Interviewer: A lysine on one of the target's strands faces a cluster of binder aspartates. The target is a DUF6438 domain-containing protein from Flavobacteriaceae, possibly just one domain of it, and the binder is a nanobody.

Target sequence: MKKLICMSLILLYGSCAAQKEVLLDNQNLKFGLSKTRCLGKCPVYHFKVYENGDMVYHGIENVDKEGTHMLKLSSAEMEELEQAFTKIGFKSLELPRKGVIRDMPFTILTFEGKKLRYQPGGSTKELKNLVLRIEEMIVGKIGV

Starting nanobody: EVQLVESGGGLVQAGGSLRLSCVASGISVLFNDLAWYRQPPGNERDWVATIQLGSIKYADSVKGRFTVSRDNAKNTLYLQMNSLEPEDTATYYCWDDDTQIWGQGTLVTVSS

Here is the predicted structure of the unmutated complex.
Amino acid sequence: MKKLICMSLILLYGSCAAQKEVLLDNQNLKFGLSKTRCLGKCPVYHFKVYENGDMVYHGIENVDKEGTHMLKLSSAEMEELEQAFTKIGFKSLELPRKGVIRDMPFTILTFEGKKLRYQPGGSTKELKNLVLRIEEMIVGKIGV
Amino acid sequence: EVQLVESGGGLVQAGGSLRLSCVASGISVLFNDLAWYRQPPGNERDWVATIQLGSIKYADSVKGRFTVSRDNAKNTLYLQMNSLEPEDTATYYCWDDDTQIWGQGTLVTVSS
Repeated sequence: MKKLICMSLILLYGSCAAQKEVLLDNQNLKFGLSKTRCLGKCPVYHFKVYENGDMVYHGIENVDKEGTHMLKLSSAEMEELEQAFTKIGFKSLELPRKGVIRDMPFTILTFEGKKLRYQPGGSTKELKNLVLRIEEMIVGKIGV
Repeated sequence: EVQLVESGGGLVQAGGSLRLSCVASGISVLFNDLAWYRQPPGNERDWVATIQLGSIKYADSVKGRFTVSRDNAKNTLYLQMNSLEPEDTATYYCWDDDTQIWGQGTLVTVSS
């Protein structure tokens, strides 16, 4: 009966839809890829995948799809991501410490509690390939 | 062009309440990993709370008294501080872990 009451309230006030934002309480982030703003035209987005297979993509600017897209990854897709991170030894990777370069974007990768952050020039071939593989999955899931 | 701007600091008596705001531009308060820190006079900056999509964590010293929340439409992060104590006196900072940017800080003074 709450669905019927909420649908009626939506027609009267329109505010119920605004309360349907992302609700991911008590979920652990398993995979993440984010790209941040730069001075130029850099893609800005967040890609987050939780242990239960919930996927959230949020496109901010200079991306083909803007806004929040919520999907479910299959077990095979979850395993593909896990294999991509483990193949490059992500959990044991160490990047050289560098000072922050103003107005340049960060690429941020997360896997099971480990976060790597780098700017242009601070990547490795393995990390670049990982990012491309993840971006290919995003395109396949949200239809760019 | 990422900016974080804190406000809402001031003088408050012990036992009182205060709400701090952090208005963000160039990032998303919903999707970025954000935190509140505080720097007591003459001391190092201490972690207060972290907010991530699906997770909020608090330092033990503030659990049950402080609450972090967001207003996504205004791209604003809040810190509600209740039951304030003199040891809560500090400059409070908003931090974006994704872009590594601090706000300018807002001073909170808790008097006996």

How do they meet?

Designer: Every structure and outcome here is computed, and none is measured. With each chain numbered sequentially, that lysine is Lys115. It forms salt bridges with binder Asp33 in CDR1 and Asp97 and Asp98 in CDR3, and Asp97 also pairs with target Arg117. Binder Phe31 lies against target His46, Val56, His58 and Thr68, while Leu53 in CDR2 meets target Val22, Leu24 and Lys48. This design is the first baseline, and each candidate is made from, and compared with, the best so far.

Interviewer: Is the joint effect of Phe31Ser, Thr99Lys and Gln100Arg on affinity positive, negative, or null?

Designer: Strongly negative, as predicted, and no reliable pose emerges. Serine removes the ring lying on the target's strands, while CDR3 gains positive charges where it meets target Thr36, Phe106 and Arg117. Lost packing and repulsion are both plausible, but they cannot be separated.

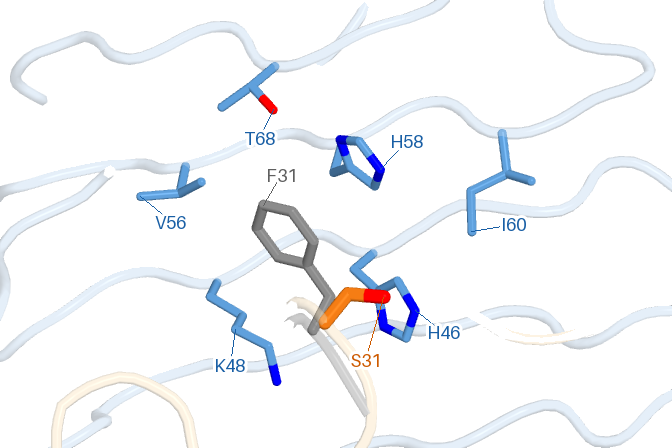
Phe31Ser laid onto the baseline pose near target His46, Val56 and His58, with the old side chain gray, the new one orange and target residues blue. Throughout, dashed lines are the polar contacts of just the one model drawn; some don't hold up in repeat predictions, and the text doesn't count them.

Interviewer: How's binding affected by Gly26Ser, Gly54Val and Asp98Leu?

Designer: Very negatively, in the prediction. The baseline's glycines only graze the target, at Arg37 and the Leu24 loop respectively. Leucine cannot keep Asp98's salt bridge to target Lys115, and valine may crowd the loop, but without a dependable pose the cause stays open.

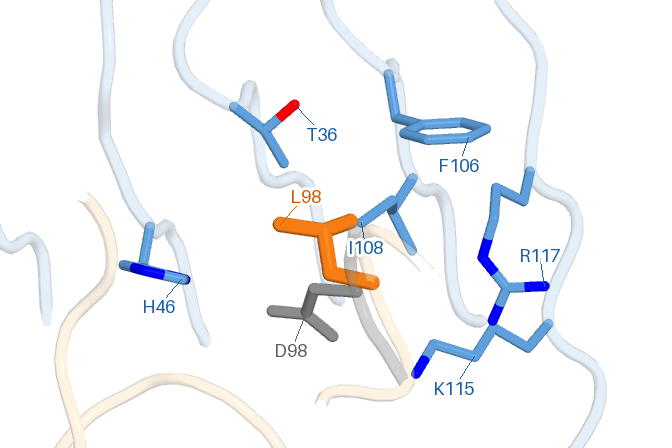
Asp98Leu laid onto the baseline pose near target Ile108 and Lys115.

Interviewer: Choose one label for Phe31Thr, Gly54Arg and Asp98Glu together: beneficial, detrimental, or neutral.

Designer: Detrimental to predicted binding. Glutamate preserves the charge facing target Lys115, but the ring at binder position 31 goes and a long side chain arrives beside the target's Leu24 loop. The binder's placement is uncertain, and no single substitution can be blamed.

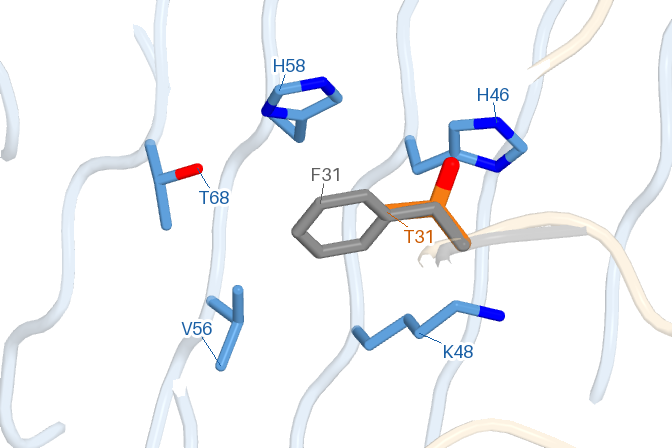
Phe31Thr laid onto the baseline pose near target His46, Val56 and His58.

Interviewer: Would you expect Asp33Ser to destabilise the complex?

Designer: Yes, it is likely destabilised severely. Serine cannot make the aspartate's salt bridge to target Lys115, and no convincing pose remains. As this is the only substitution, it suggests that the charge helps anchor CDR1.

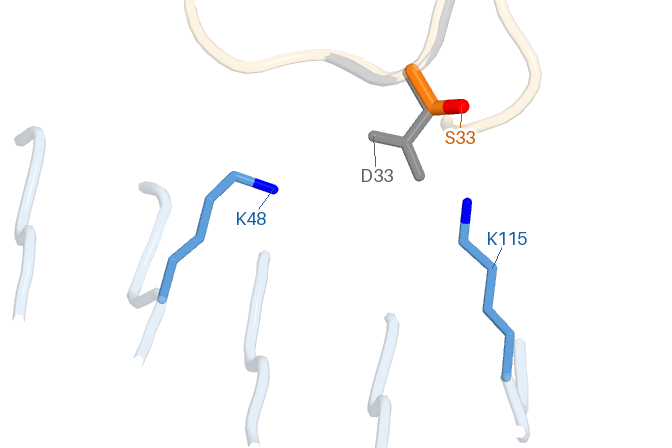
Asp33Ser laid onto the baseline pose near target Lys48 and Lys115.

Interviewer: Is the effect of Phe31Trp on affinity positive, negative, or null?

Designer: Positive, by prediction, and Trp31 joins the baseline. Tryptophan keeps the packing against target His46, Val56, His58 and Thr68 and adds a hydrogen bond to His58. Its broader ring and NH donor probably suit this partly polar patch. The gain comes even though binder Asp98 loses its salt bridge to target Lys115.

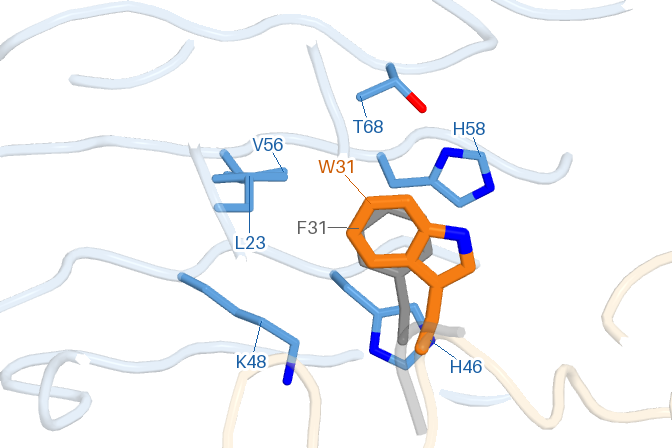
Phe31Trp with target His46, Val56, His58 and Thr68.

Interviewer: How's binding affected by Thr99Trp?

Designer: Very negatively, as modelled. Threonine rests against target Thr36, whereas the tryptophan candidate has no trustworthy pose. A large, rigid ring may simply not fit at this point in CDR3.

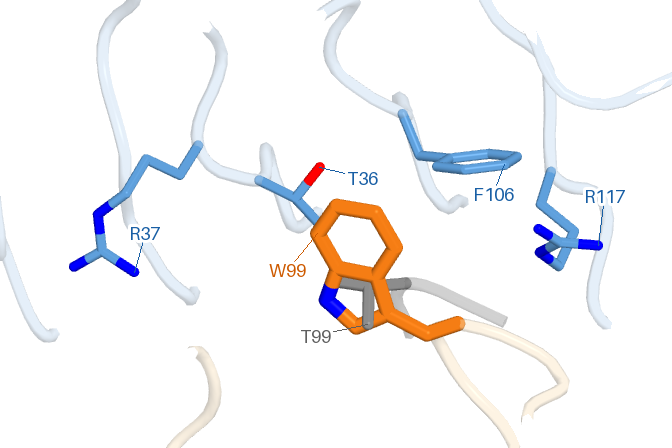
Thr99Trp with target Thr36, Arg37 and Phe106.

Interviewer: Is Gln100Gly beneficial, detrimental, or neutral?

Designer: Detrimental to computed binding. Glutamine lies against target Phe106 and Arg117, while glycine only brushes Arg117. Other contacts go too, including binder Asn32's hydrogen bond to target His46 and binder Thr99's packing against target Thr36. Salt bridges appear elsewhere, but apparently do not compensate.

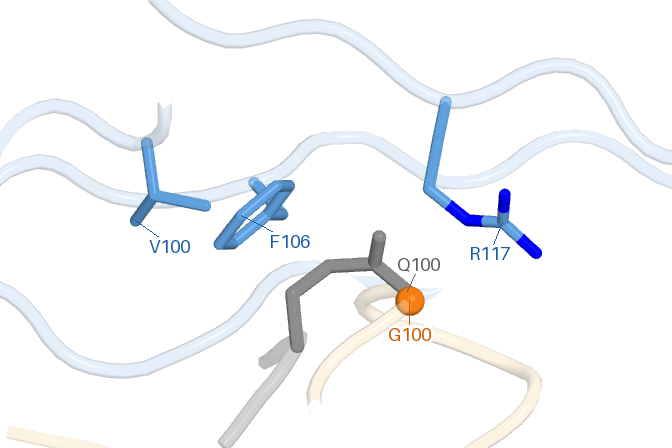
Gln100Gly with target Val100, Phe106 and Arg117.

Interviewer: Would you expect Ile27Thr to destabilise the complex?

Designer: No, stability likely stays about the same, so the baseline keeps Ile27. Isoleucine only skims target Arg37, and threonine makes no consistent contact, suggesting that this CDR1 side chain is peripheral. Binder Asp98 regains its bridge to target Lys115 without evident benefit.

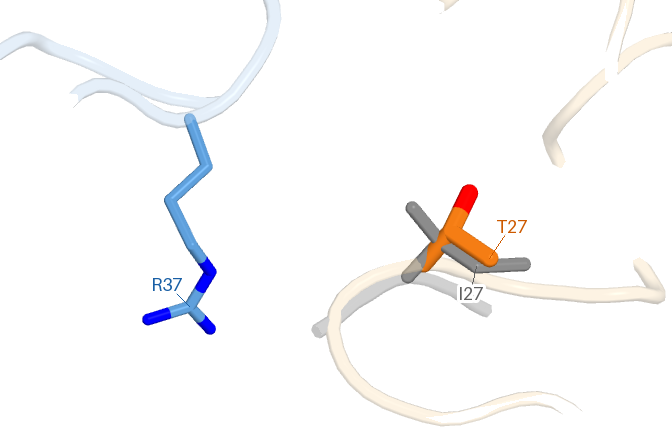
Ile27Thr with target Arg37.

Interviewer: Is the effect of Thr99Pro on affinity positive, negative, or null?

Designer: The predicted effect is strongly negative. The threonine touching target Thr36 is gone, and the binder cannot be placed reliably. Proline restricts the backbone and removes its NH, so it may distort CDR3.

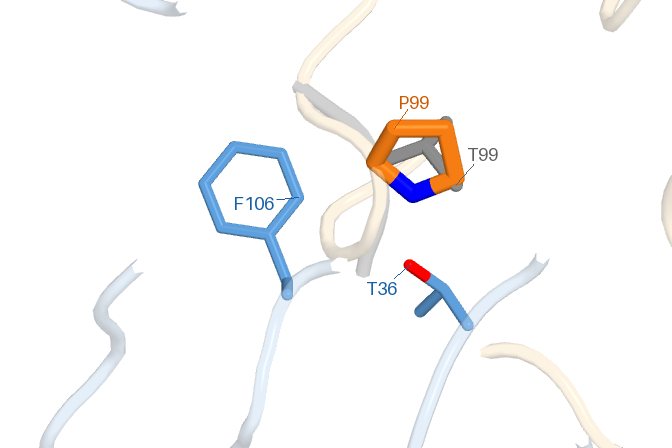
Thr99Pro laid onto the baseline pose near target Thr36 and Phe106.

Interviewer: How's binding affected by Gln100Leu?

Designer: Positively, in the prediction, and Leu100 is carried forward with Trp31. Leucine keeps glutamine's contacts with target Phe106 and Arg117 and also reaches target Val100. A nonpolar side chain plausibly suits a patch made of valine, phenylalanine and arginine's hydrocarbon stem. Binder Thr99 now touches target Phe106 too, and binder Asp98 recovers its salt bridge.

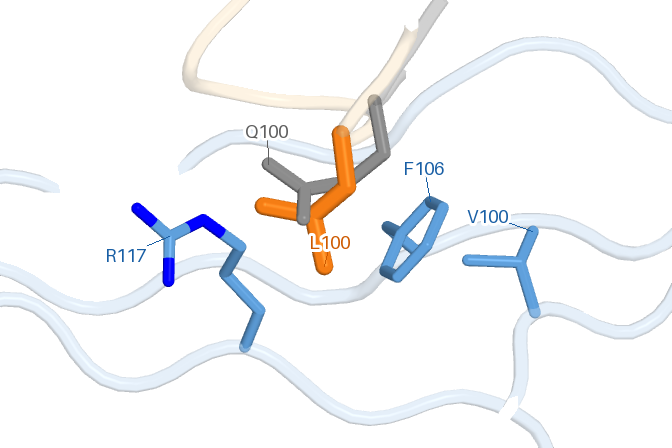
Gln100Leu with target Val100, Phe106 and Arg117.

Interviewer: Choose one label for Thr99Met: beneficial, detrimental, or neutral.

Designer: Neutral for predicted binding, so threonine stays. Methionine meets the same target residues, Thr36 and Phe106, while binder Leu100 loses its contact with that phenylalanine. A flexible chain seems to fit where tryptophan and proline do not, without adding anything.

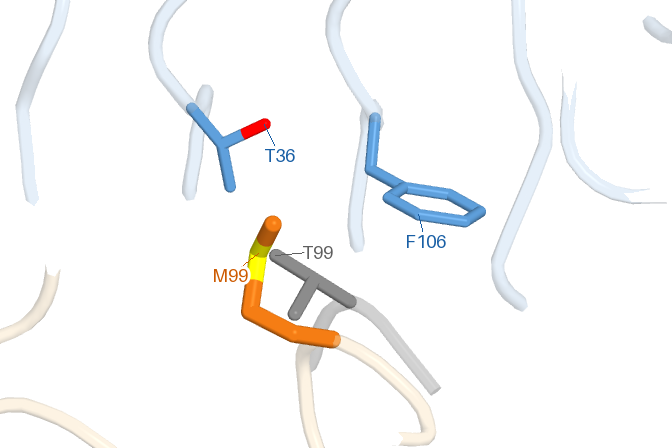
Thr99Met with target Thr36 and Phe106.

Interviewer: Would you expect Gly26Asp to destabilise the complex?

Designer: No, stability is likely much the same, and the substitution is not kept. Both residues hydrogen-bond to target Arg37 through the backbone. An acid near an arginine might suggest a salt bridge, but none appears.

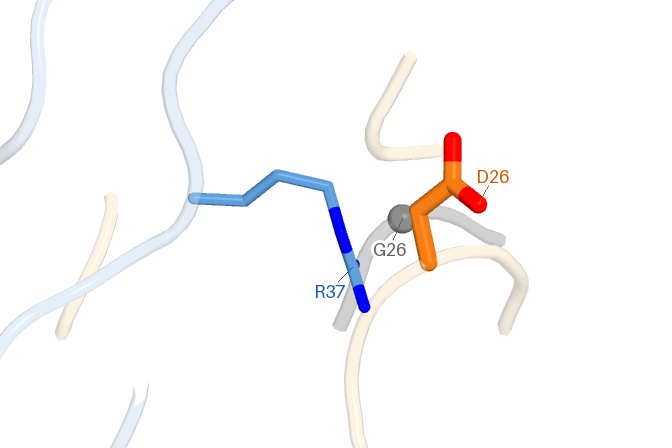
Gly26Asp with target Arg37.

Interviewer: Is the effect of Trp31Tyr on affinity positive, negative, or null?

Designer: Strongly negative, as computed. Tryptophan's packing across the strands and its hydrogen bond to target His58 give way to an uncertain pose. Ring size alone is a poor explanation, since phenylalanine is accommodated here. Tyrosine's hydroxyl may be badly placed, but the contacts do not settle it.

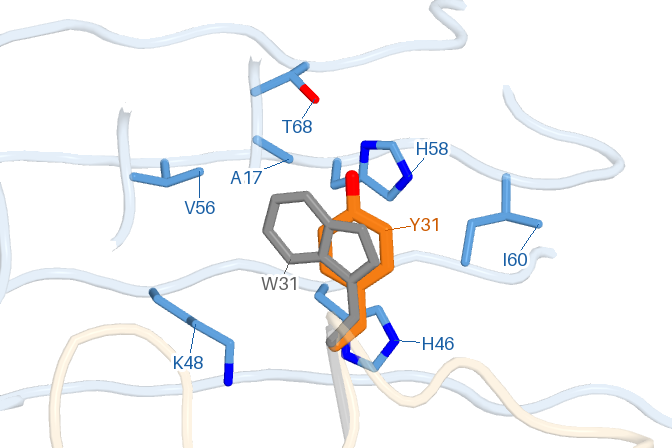
Trp31Tyr laid onto the baseline pose near target His46, Val56 and His58.

Interviewer: How's binding affected when Trp31Tyr comes with Asp98Trp and Leu100Asp?

Designer: Very negatively, by prediction, with no credible pose. Asp98Trp removes a charge partner of target Lys115, and Leu100Asp puts an acid where leucine meets target Val100 and Phe106. Trp31Tyr is very damaging alone, though, so this says little about either companion.

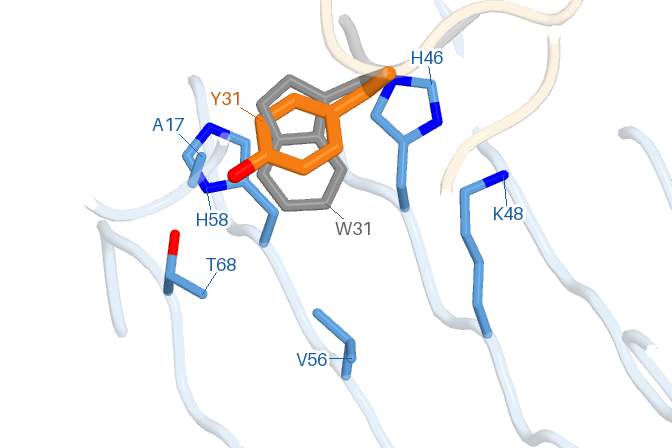
Trp31Tyr laid onto the baseline pose near target Lys48, His58 and Thr68.

Interviewer: Are Gly26Gln, Asp98Tyr and Thr99Gln together beneficial, detrimental, or neutral?

Designer: Beneficial to modelled binding, and all three enter the baseline. Tyr98 gives up the salt bridge to target Lys115 but still touches target Ile108, and it adds packing against Ser34 and His46 and a hydrogen bond to Lys48 on the target's strands. Gln99 keeps threonine's contacts. Gln26 only grazes target Arg37, where glycine has a backbone hydrogen bond, and binder Gly54 gains a backbone-to-backbone bond with target Asn26. Tyrosine's wider reach is a tempting explanation, but the credit belongs to the set.

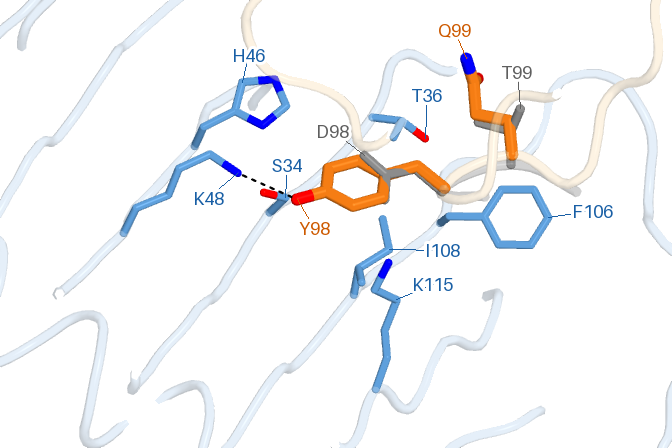
Asp98Tyr and Thr99Gln with target Ser34, Thr36, His46, Lys48 and Phe106.

Interviewer: Would you expect Gly54Tyr to destabilise the complex?

Designer: Yes, it is likely destabilised greatly. Glycine pairs its backbone with those of target Asn26 and Gln27. Tyrosine instead rests against target Leu24 and Asp25, and binder Leu53 loses its backbone hydrogen bond to target Tyr50. New contacts appear, including a salt bridge from binder Asp33 to target Lys48, but the close backbone approach that glycine allows seems to matter more.

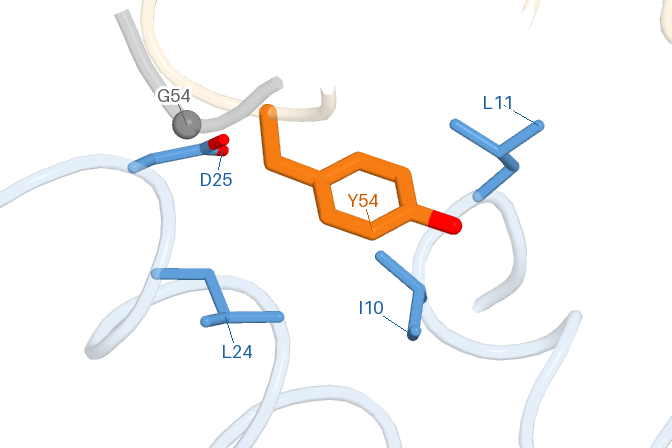
Gly54Tyr with target Leu24 and Asp25.

Interviewer: Which design comes out best overall?

Designer: The one carrying Gly26Gln, Phe31Trp, Asp98Tyr, Thr99Gln and Gln100Leu. It is predicted to bind far better than the start, with moderate confidence in its interface.

Final nanobody: EVQLVESGGGLVQAGGSLRLSCVASQISVLWNDLAWYRQPPGNERDWVATIQLGSIKYADSVKGRFTVSRDNAKNTLYLQMNSLEPEDTATYYCWDDYQLIWGQGTLVTVSS

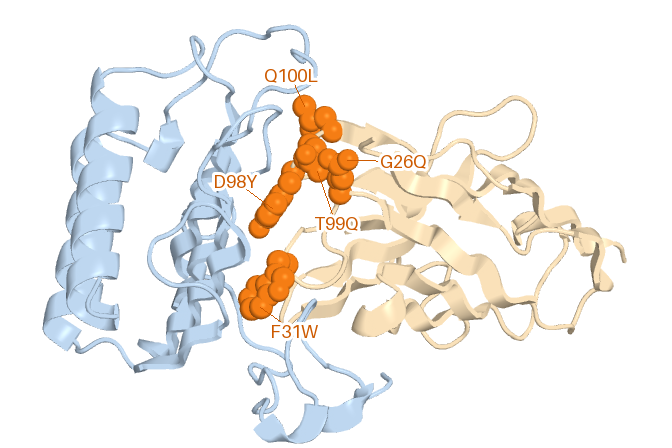
The final complex, with the target pale blue, the binder pale orange and side chains that differ from the start as orange spheres.

Interviewer: What does this target want from a binder?

Designer: In CDR1, the predictions favor tryptophan at 31, covering the strands around target His58, and aspartate at 33, facing target Lys115. In CDR2, they favor glycine at 54, bonded to the backbone of the target's loop. In CDR3, they favor nonpolar leucine at 100, against target Val100, Phe106 and Arg117, with tyrosine at 98 and glutamine at 99 supported only as part of a combination. Binder Leu53, against target Val22 and Lys48, and binder Asp97, bridging target Lys115 and Arg117, also carry the interface, though neither is varied. Binder positions 26 and 27 look more forgiving.

The predictions argue against tyrosine at binder positions 31 or 54, losing the acid at 33, tryptophan or proline at 99, and removing the side chain at 100.